User: The target is a type II toxin-antitoxin system HicB family antitoxin from Chloroflexota.

Target sequence: MDKSINYYMSLPYTIEMQRDPEAGWFVRVKELRGCLSQGDTPEEAIEMIQEAMELWLEASLEDNLPIPEPRSDEDYSGKFVVRVPRSLHRELVEEAERQGVSLNQYINVALARSVGRLTPRLQRTHMASAPMAVHDERVPYPASPLGTEQRDEPPADRPDADQRGQREEP

Starting minibinder: MLSEEEIEKLQRKIRKEFQKDLLRYYRENDKPPDDPKEIKKLKKKVRAILENVNSPSELSEAFDEVKKLFA

Predicted structure:
Amino acid sequence: MDKSINYYMSLPYTIEMQRDPEAGWFVRVKELRGCLSQGDTPEEAIEMIQEAMELWLEASLEDNLPIPEPRSDEDYSGKFVVRVPRSLHRELVEEAERQGVSLNQYINVALARSVGRLTPRLQRTHMASAPMAVHDERVPYPASPLGTEQRDEPPADRPDADQRGQREEP
Amino acid sequence: MLSEEEIEKLQRKIRKEFQKDLLRYYRENDKPPDDPKEIKKLKKKVRAILENVNSPSELSEAFDEVKKLFA
Repeated sequence: MDKSINYYMSLPYTIEMQRDPEAGWFVRVKELRGCLSQGDTPEEAIEMIQEAMELWLEASLEDNLPIPEPRSDEDYSGKFVVRVPRSLHRELVEEAERQGVSLNQYINVALARSVGRLTPRLQRTHMASAPMAVHDERVPYPASPLGTEQRDEPPADRPDADQRGQREEP
Repeated sequence: MLSEEEIEKLQRKIRKEFQKDLLRYYRENDKPPDDPKEIKKLKKKVRAILENVNSPSELSEAFDEVKKLFA
């Protein structure tokens, strides 16, 4: 199937914007390295990045360069495994129990906040009891290389969600 | 004596050349251009080049000036 500029322009690419006190608005397309622009207002920046995308795509198609496509939610199972310090694991379990929610539910709220998903629609059981922002600043990961092997989202029960890689000594 | 539309077409060709040079620069270097100050400087220099183009015969020189931004 031939992929045209119209095909790529219709994909859900992520546009990132940053305000600069002197330059106005810096804007880039996350998935298209080198596709960037600037505008004096947010509206202008959006117009400019659309032209920059067209030009980026034209150049890449003319030169037969690979064009990355944005990932969709269908590429992600929603389940993954992370390794955390034992003390943090205990604190998370204890806090989830105190709040009357599953560990999975508690962690999902914390992670959503960490990536900038604000949930001001108060689902009172989750937000009213949670500490404000587990992190003031983004901490990408604990320094563990295990973060992407499996995504696991057990709904509410914890009969055996055993994360044995985190309990065993090498 | 080019119309506004004709000038815009020339300027779009220069902006396309800038995007191609930026893409090439990015592939040849490990660091993306992600410093807002540097992007502002590049955009300002490109704007100066665009403002000096009044005829199609000036495109070759404009393309060379854009390429020098990444030298």

Model: Every structure and binding outcome here is a prediction from a computed model, not a measurement.

User: The first mutant has Arg12→Val and Lys16→Phe in the binder. What happens?

Model: Arg12 forms salt bridges with the target's Glu54 and Glu58, and Lys16 with its Glu58 and Glu62. The mutant is predicted to weaken binding. Val12 makes no lasting contact, while Phe16 rests on the target's Glu51 and Leu55. That packing probably cannot replace two positive charges facing an acidic helix.

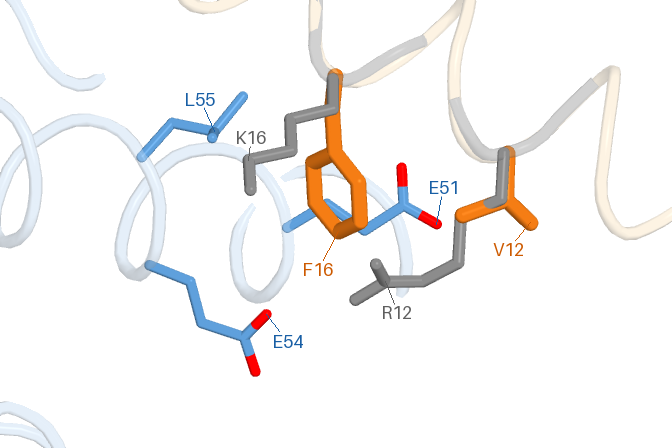
Arg12→Val and Lys16→Phe by the target's Glu51, Glu54 and Leu55, with old side chains gray, new ones orange and target residues blue. Each close-up shows one of several predicted models, with close polar atoms joined by dashes; only those that persist from model to model count as bonds in the text.

User: What about Tyr26→Arg with Lys40→Leu?

Model: Tyr26 packs against and hydrogen-bonds to the target's Arg33; Lys40 touches the target's Ala23 and hydrogen-bonds to its Glu22 backbone. The ranking hardly moves. The binder shifts, Arg26 finds no steady partner, and Leu40 meets the target's Ala23 and Gln38. A new salt bridge from binder Lys20 to target Glu62 may offset the losses.

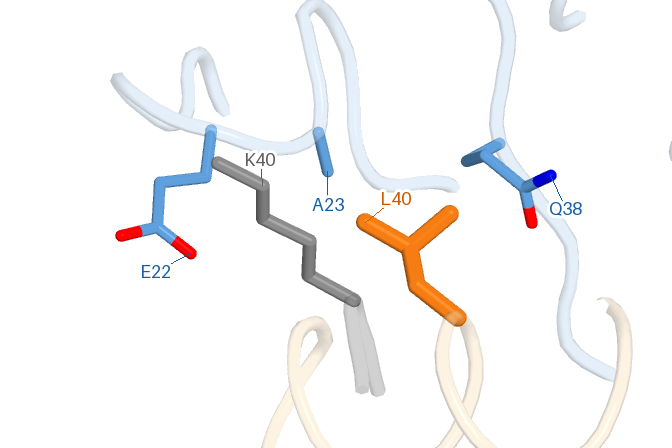
Lys40→Leu beside the target's Glu22, Ala23 and Gln38.

User: And Arg12→Gln with Lys40→Arg?

Model: Arg12 pairs with two target glutamates, and Lys40 bonds to the target's Glu22 backbone. This mutant ranks lower. Arg40 keeps that bond and adds a salt bridge to the same residue, but Gln12 only grazes target Glu51, so the charge lost at 12 is the likelier cause.

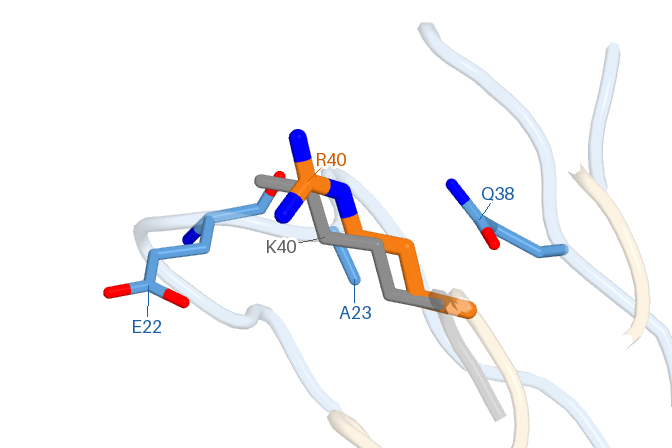
Lys40→Arg near the target's Glu22, Ala23 and Gln38.

User: How do Lys16→Arg and Tyr26→Glu fare?

Model: Lys16 bridges the target's Glu58 and Glu62, and Tyr26 leans on its Arg33. Predicted binding is about unchanged. Arg16 keeps both bridges and touches target Ala59; Glu26 pairs with target Arg33 and hydrogen-bonds to the neighboring Gly34 backbone. Both seem to be even trades, so the starting sequence remains the working design.

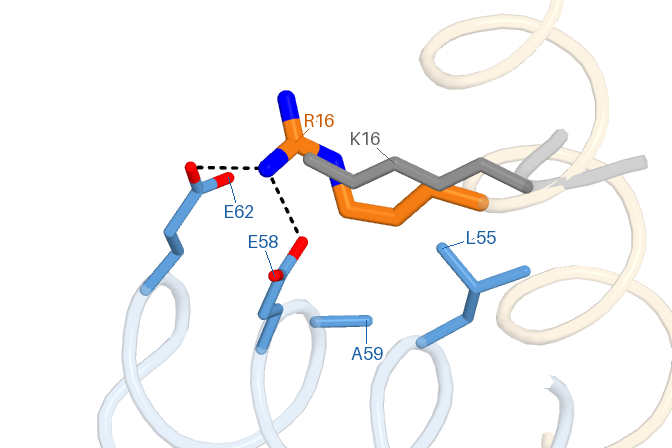
Lys16→Arg with the target's Leu55, Glu58, Ala59 and Glu62.

User: Take Lys20→Glu, Leu23→Ile and Tyr26→Phe.

Model: The old residues touch the target's Ala59, Trp56 and Arg33, respectively. The modelled interface deteriorates. Ile23 still meets target Trp56, and Phe26 covers the target's Arg33, Gly34 and Leu36 without tyrosine's hydrogen bond. Glu20 loses contact, perhaps repelled by the acidic helix, though any of the three could contribute.

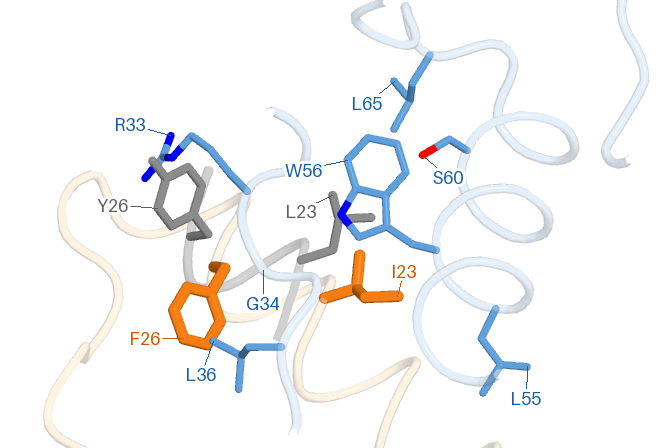
Leu23→Ile and Tyr26→Phe among the target's Arg33, Gly34, Leu36 and Trp56.

User: What do Arg15→Ser, Gln19→Met and Leu23→Asn do?

Model: Arg15 pairs with target Glu51. Gln19 hydrogen-bonds to the target's Gly34 backbone and lies against its Leu55 and Trp56, the tryptophan Leu23 also touches. Together the mutations are predicted to weaken binding. Met19 and Asn23 keep those packing partners, and Ser15 touches target Leu55. Losing a salt bridge and a hydrogen bond may outweigh a new pairing of binder Asp30 with target Arg33.

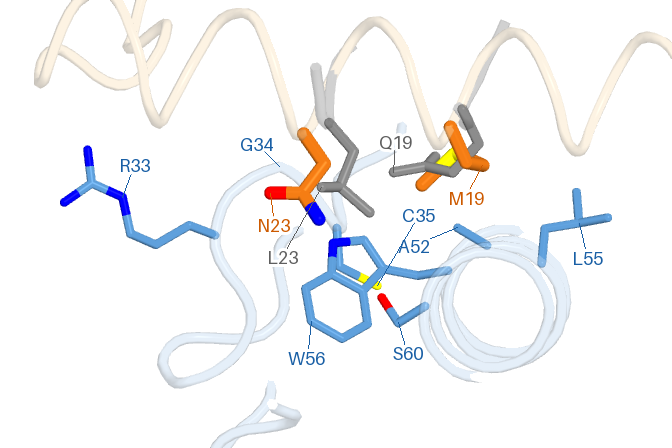
Gln19→Met and Leu23→Asn near the target's Gly34, Leu55 and Trp56.

User: Suppose Gln19→Phe comes with Leu22→Gln.

Model: Gln19 reaches the target's Gly34, Leu55 and Trp56, while Leu22 sits on its Leu36. The mutant ranks about level. The binder moves, leaving Phe19 brushing target Leu55 and Gln22 without a stable contact. Binder Lys20 now bridges to target Glu58, which may compensate.

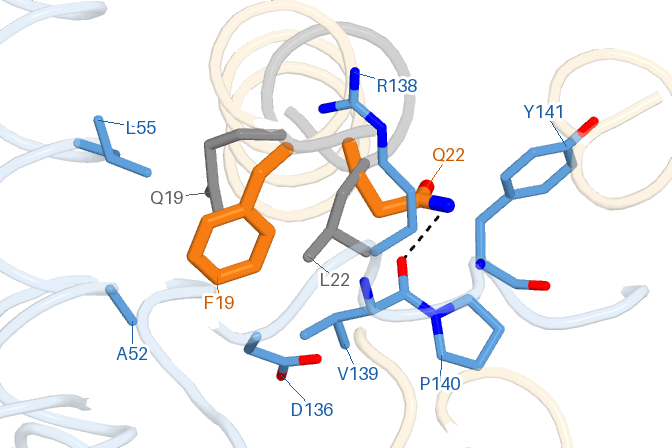
Gln19→Phe and Leu22→Gln with the target's Ala52, Leu55, Arg138 and Tyr141, the old binder overlaid on the new pose.

User: What about Lys37→Arg and Lys43→Leu, in the binder's second helix?

Model: Lys37 has no steady partner, and Lys43 lies against target Gln38. The modelled interface improves, and this becomes the working design. Leu43 packs against the target's Ser37 and Gln38, Arg37 just reaches its Asp20, and binder Arg47 gains a salt bridge to target Asp40. Leucine may fit this strand better than a flexible, charged lysine, but neither mutation is tested alone.

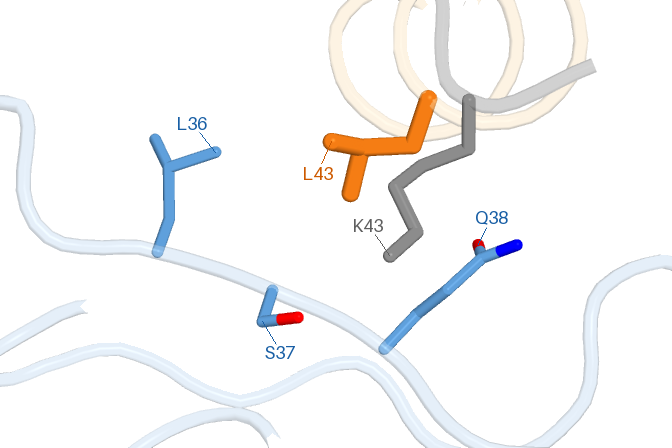
Lys43→Leu against the target's Leu36, Ser37 and Gln38.

User: On that background, how do Gln19→Ile and Arg47→Val do?

Model: Gln19 has its bond to the target's Gly34 backbone, and Arg47 its bridge to target Asp40. The pair ranks lower. Ile19 touches only target Leu55, and Val47 nothing steadily. The binder shifts, and its Leu22 and Tyr26 lose packing, suggesting that one or both polar links help position it.

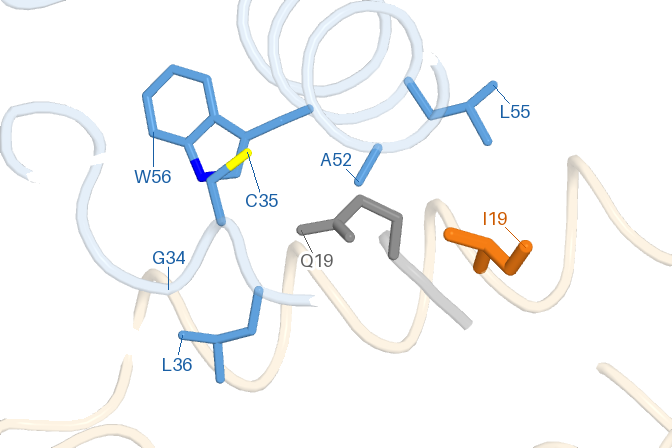
Gln19→Ile amid the target's Gly34, Leu36, Leu55 and Trp56.

User: And Lys16→Leu, Pro36→Val and Lys44→Arg?

Model: Lys16 now packs against the target's Leu55 and Glu58, forming a salt bridge with the latter. Pro36 touches target Phe26, and Lys44 is free. Predicted binding holds steady. Leu16 and Val36 preserve the packing, and Arg44 pairs with target Glu22. Either the charge at 16 is dispensable here or the new bridge makes up for it.

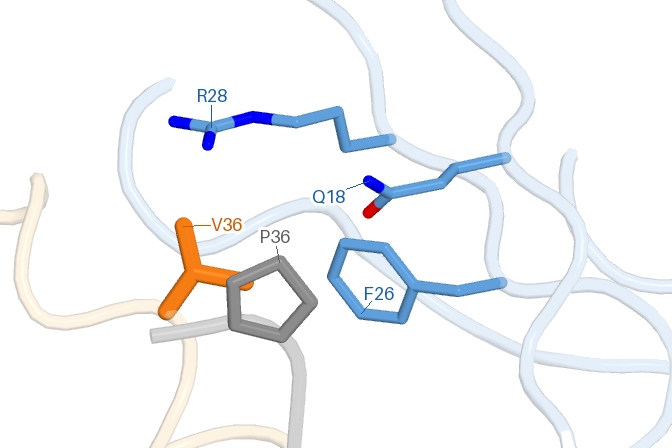
Pro36→Val beside the target's Gln18, Phe26 and Arg28.

User: What if Lys16→Leu is combined with Gln19→Leu and Arg47→Glu?

Model: The old residues make polar links to the target's Glu58, Gly34 and Asp40, respectively. This mutant ranks far lower, and no reliable bound arrangement emerges. Since Leu16 is tolerated in the previous mutant, the cause may be losing all three links together, or placing a negative charge near target Asp40.

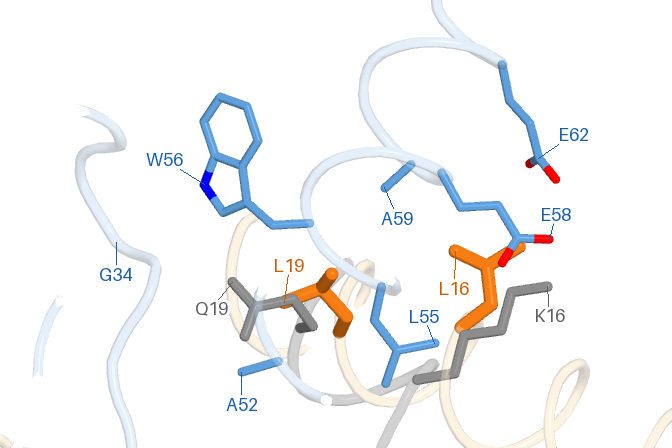
Lys16→Leu and Gln19→Leu with the target's Gly34, Leu55, Trp56 and Glu58.

User: How about Leu22→Ala with Leu43→Ser?

Model: Leu22 covers the target's Gly34 and Leu36, and Leu43 its Ser37 and Gln38. The modelled interface deteriorates. The binder slides, Ala22 loses contact, and Ser43 scarcely reaches target Gln38. Both helices give up packing with nothing in its place, which probably explains the drop.

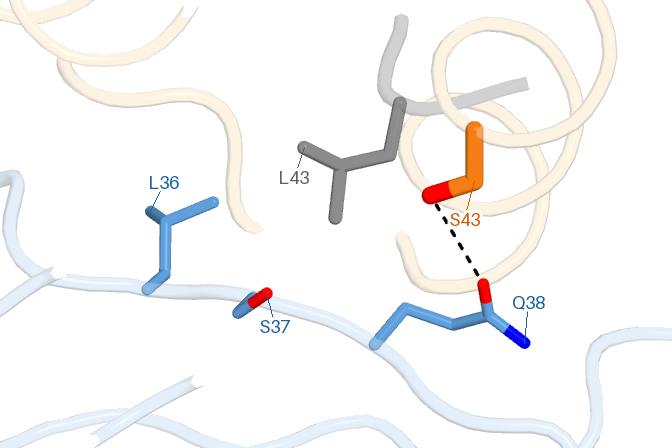
Leu43→Ser next to the target's Leu36, Ser37 and Gln38.

User: What does Lys16→Asp do alone?

Model: Lys16 lies along target Leu55 and pairs with target Glu58. The mutation is predicted to weaken binding sharply, leaving no trustworthy model of the complex. Lysine, arginine and leucine can all serve here, so a short, negative side chain facing the target's glutamates is the likely problem.

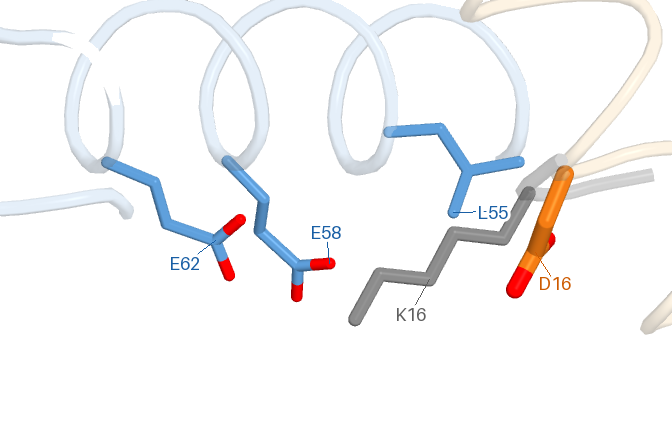
Lys16→Asp by the target's Leu55, Glu58 and Glu62.

User: Consider Arg12→Asn, Leu23→Asn and Asp34→Tyr.

Model: Arg12 now bridges the target's Glu51 and Glu54, Leu23 touches its Trp56, Ala59 and Ser60, and the Asp34 backbone hydrogen-bonds to its Arg28. The mutant ranks lower. Asn12 lets go, Asn23 hydrogen-bonds to target Trp56 but packs less widely, and Tyr34 rests on the target's Arg28 and Leu36. These new contacts apparently cannot repay the lost charge and hydrophobic cover.

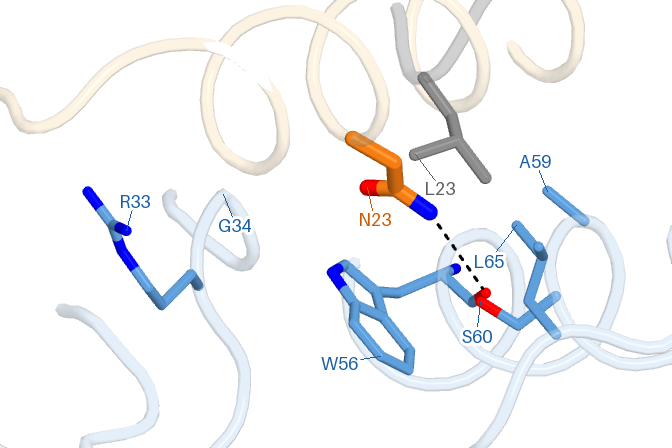
Leu23→Asn near the target's Trp56, Ala59 and Ser60.

User: What about Arg12→His, Leu23→Phe and Arg37→Gly?

Model: Arg12 and Leu23 hold those same contacts on the target's helix, and Arg37 skims target Asp20. Binding is predicted to weaken. His12 and Gly37 have no lasting partners, while Phe23 spreads over the target's Gly34, Ala52, Leu55 and Trp56. The binder shifts and its Arg15 loses target Glu51, so the bulky ring may displace it, adding to the loss at 12.

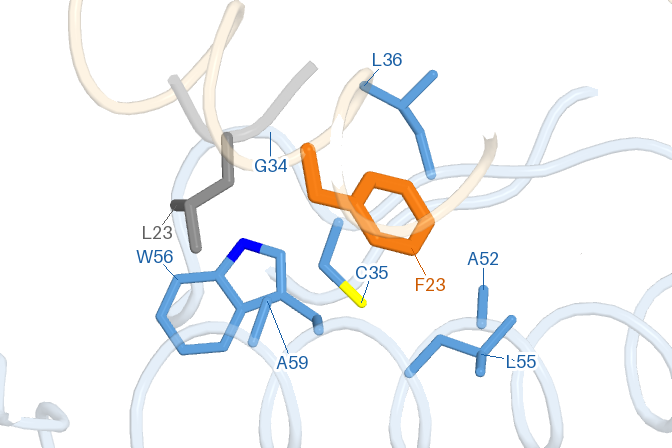
Leu23→Phe among the target's Gly34, Ala52, Leu55 and Trp56.

User: And Leu22→Ser by itself?

Model: Leu22 packs against the target's Gly34 and Leu36. Serine is predicted to strengthen binding and joins the working design. It hydrogen-bonds to the target's Gly34 backbone, while binder Arg24 gains a bridge to target Asp63 and binder Arg27 a bond to the target's Pro66 backbone. A small hydroxyl group seems to suit this loop: alanine cannot make that bond, and the longer glutamine does not settle there.

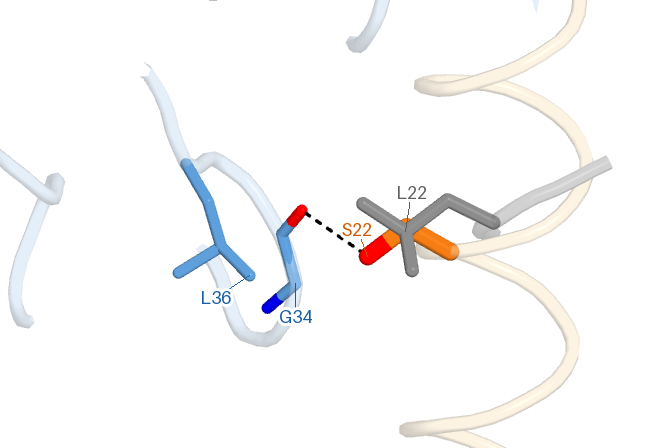
Leu22→Ser beside the target's Gly34 and Leu36.

User: How do Lys20→Arg, Tyr26→Ala and Ile39→Val compare with that?

Model: Lys20 touches target Ala59, Tyr26 the target's Arg33, Gly34 and Leu36, and Ile39 that same leucine. The mutant ranks higher, so all three carry forward. Arg20 forms salt bridges with the target's Glu62 and Asp63, Ala26 still touches its Arg33, and Val39 meets its Phe26. Arginine's reach is a plausible reason, though binder Arg24 loses its bridge and the smaller side chains may also help.

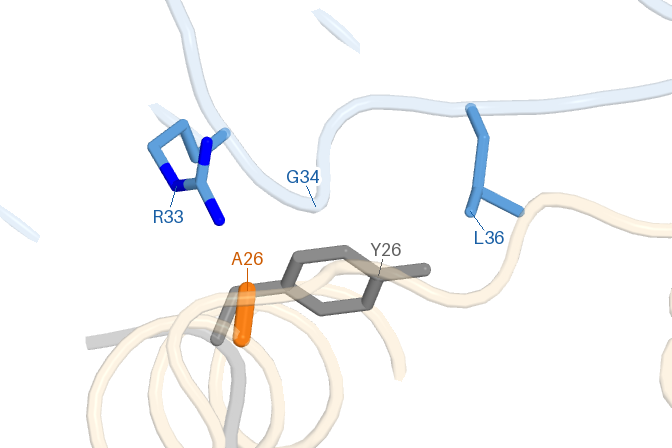
Tyr26→Ala with the target's Arg33, Gly34 and Leu36.

User: What happens with Arg15→Asn, Ala26→Trp and Pro36→Ile?

Model: Arg15 pairs with target Glu51, Ala26 touches target Arg33, and Pro36 nestles against the target's Gln18, Asp20 and Phe26. The modelled interface deteriorates badly, with no dependable placement of the binder. Lost charge at 15 or crowding by the larger residues could be responsible, but there are no contacts to settle it.

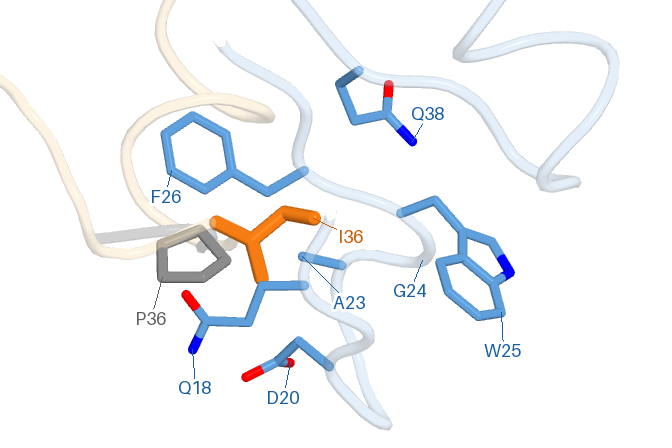
Pro36→Ile near the target's Gln18, Asp20 and Phe26, the mutant overlaid on the working design's pose.

User: Which design is best overall, and what does this target want?

Model: The best carries Lys20→Arg, Leu22→Ser, Tyr26→Ala, Lys37→Arg, Ile39→Val and Lys43→Leu, and ranks far higher than the start.

Final sequence: MLSEEEIEKLQRKIRKEFQRDSLRYARENDKPPDDPREVKKLLKKVRAILENVNSPSELSEAFDEVKKLFA

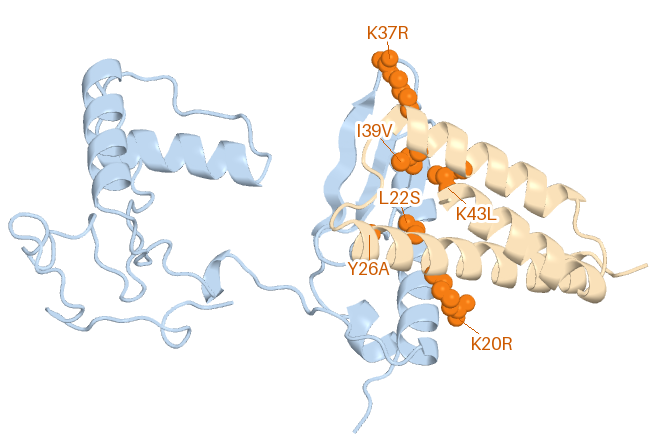
The whole final complex, with the target pale blue, the binder pale orange and side chains that differ from the start as orange spheres.

The predictions favor long, positive side chains at binder positions 12, 15, 16 and 20, facing the target's acidic helix from Glu51 to Asp63. Every mutant replacing Arg12 or Arg15 ranks lower, though always alongside other mutations, while position 16 can accept leucine.

In the center, they favor binder Leu23 against target Trp56, and polar groups that reach the target's backbone: binder Ser22 bonds to target Gly34, and binder Gln19, in the final model, to target Leu36. Binder position 26 needs no aromatic ring, as alanine suffices.

On the binder's second helix, they favor compact nonpolar residues, with Pro36 and Val39 on target Phe26 and Leu43 on the target's Ser37 and Gln38. Binder Arg37 pairs with the target's Asp20 and Glu22, and binder Lys40 bonds to that glutamate's backbone.

The predictions argue against negative charge facing the acidic helix, above all at binder position 16, and against giving up several polar links at once or removing packing without a replacement.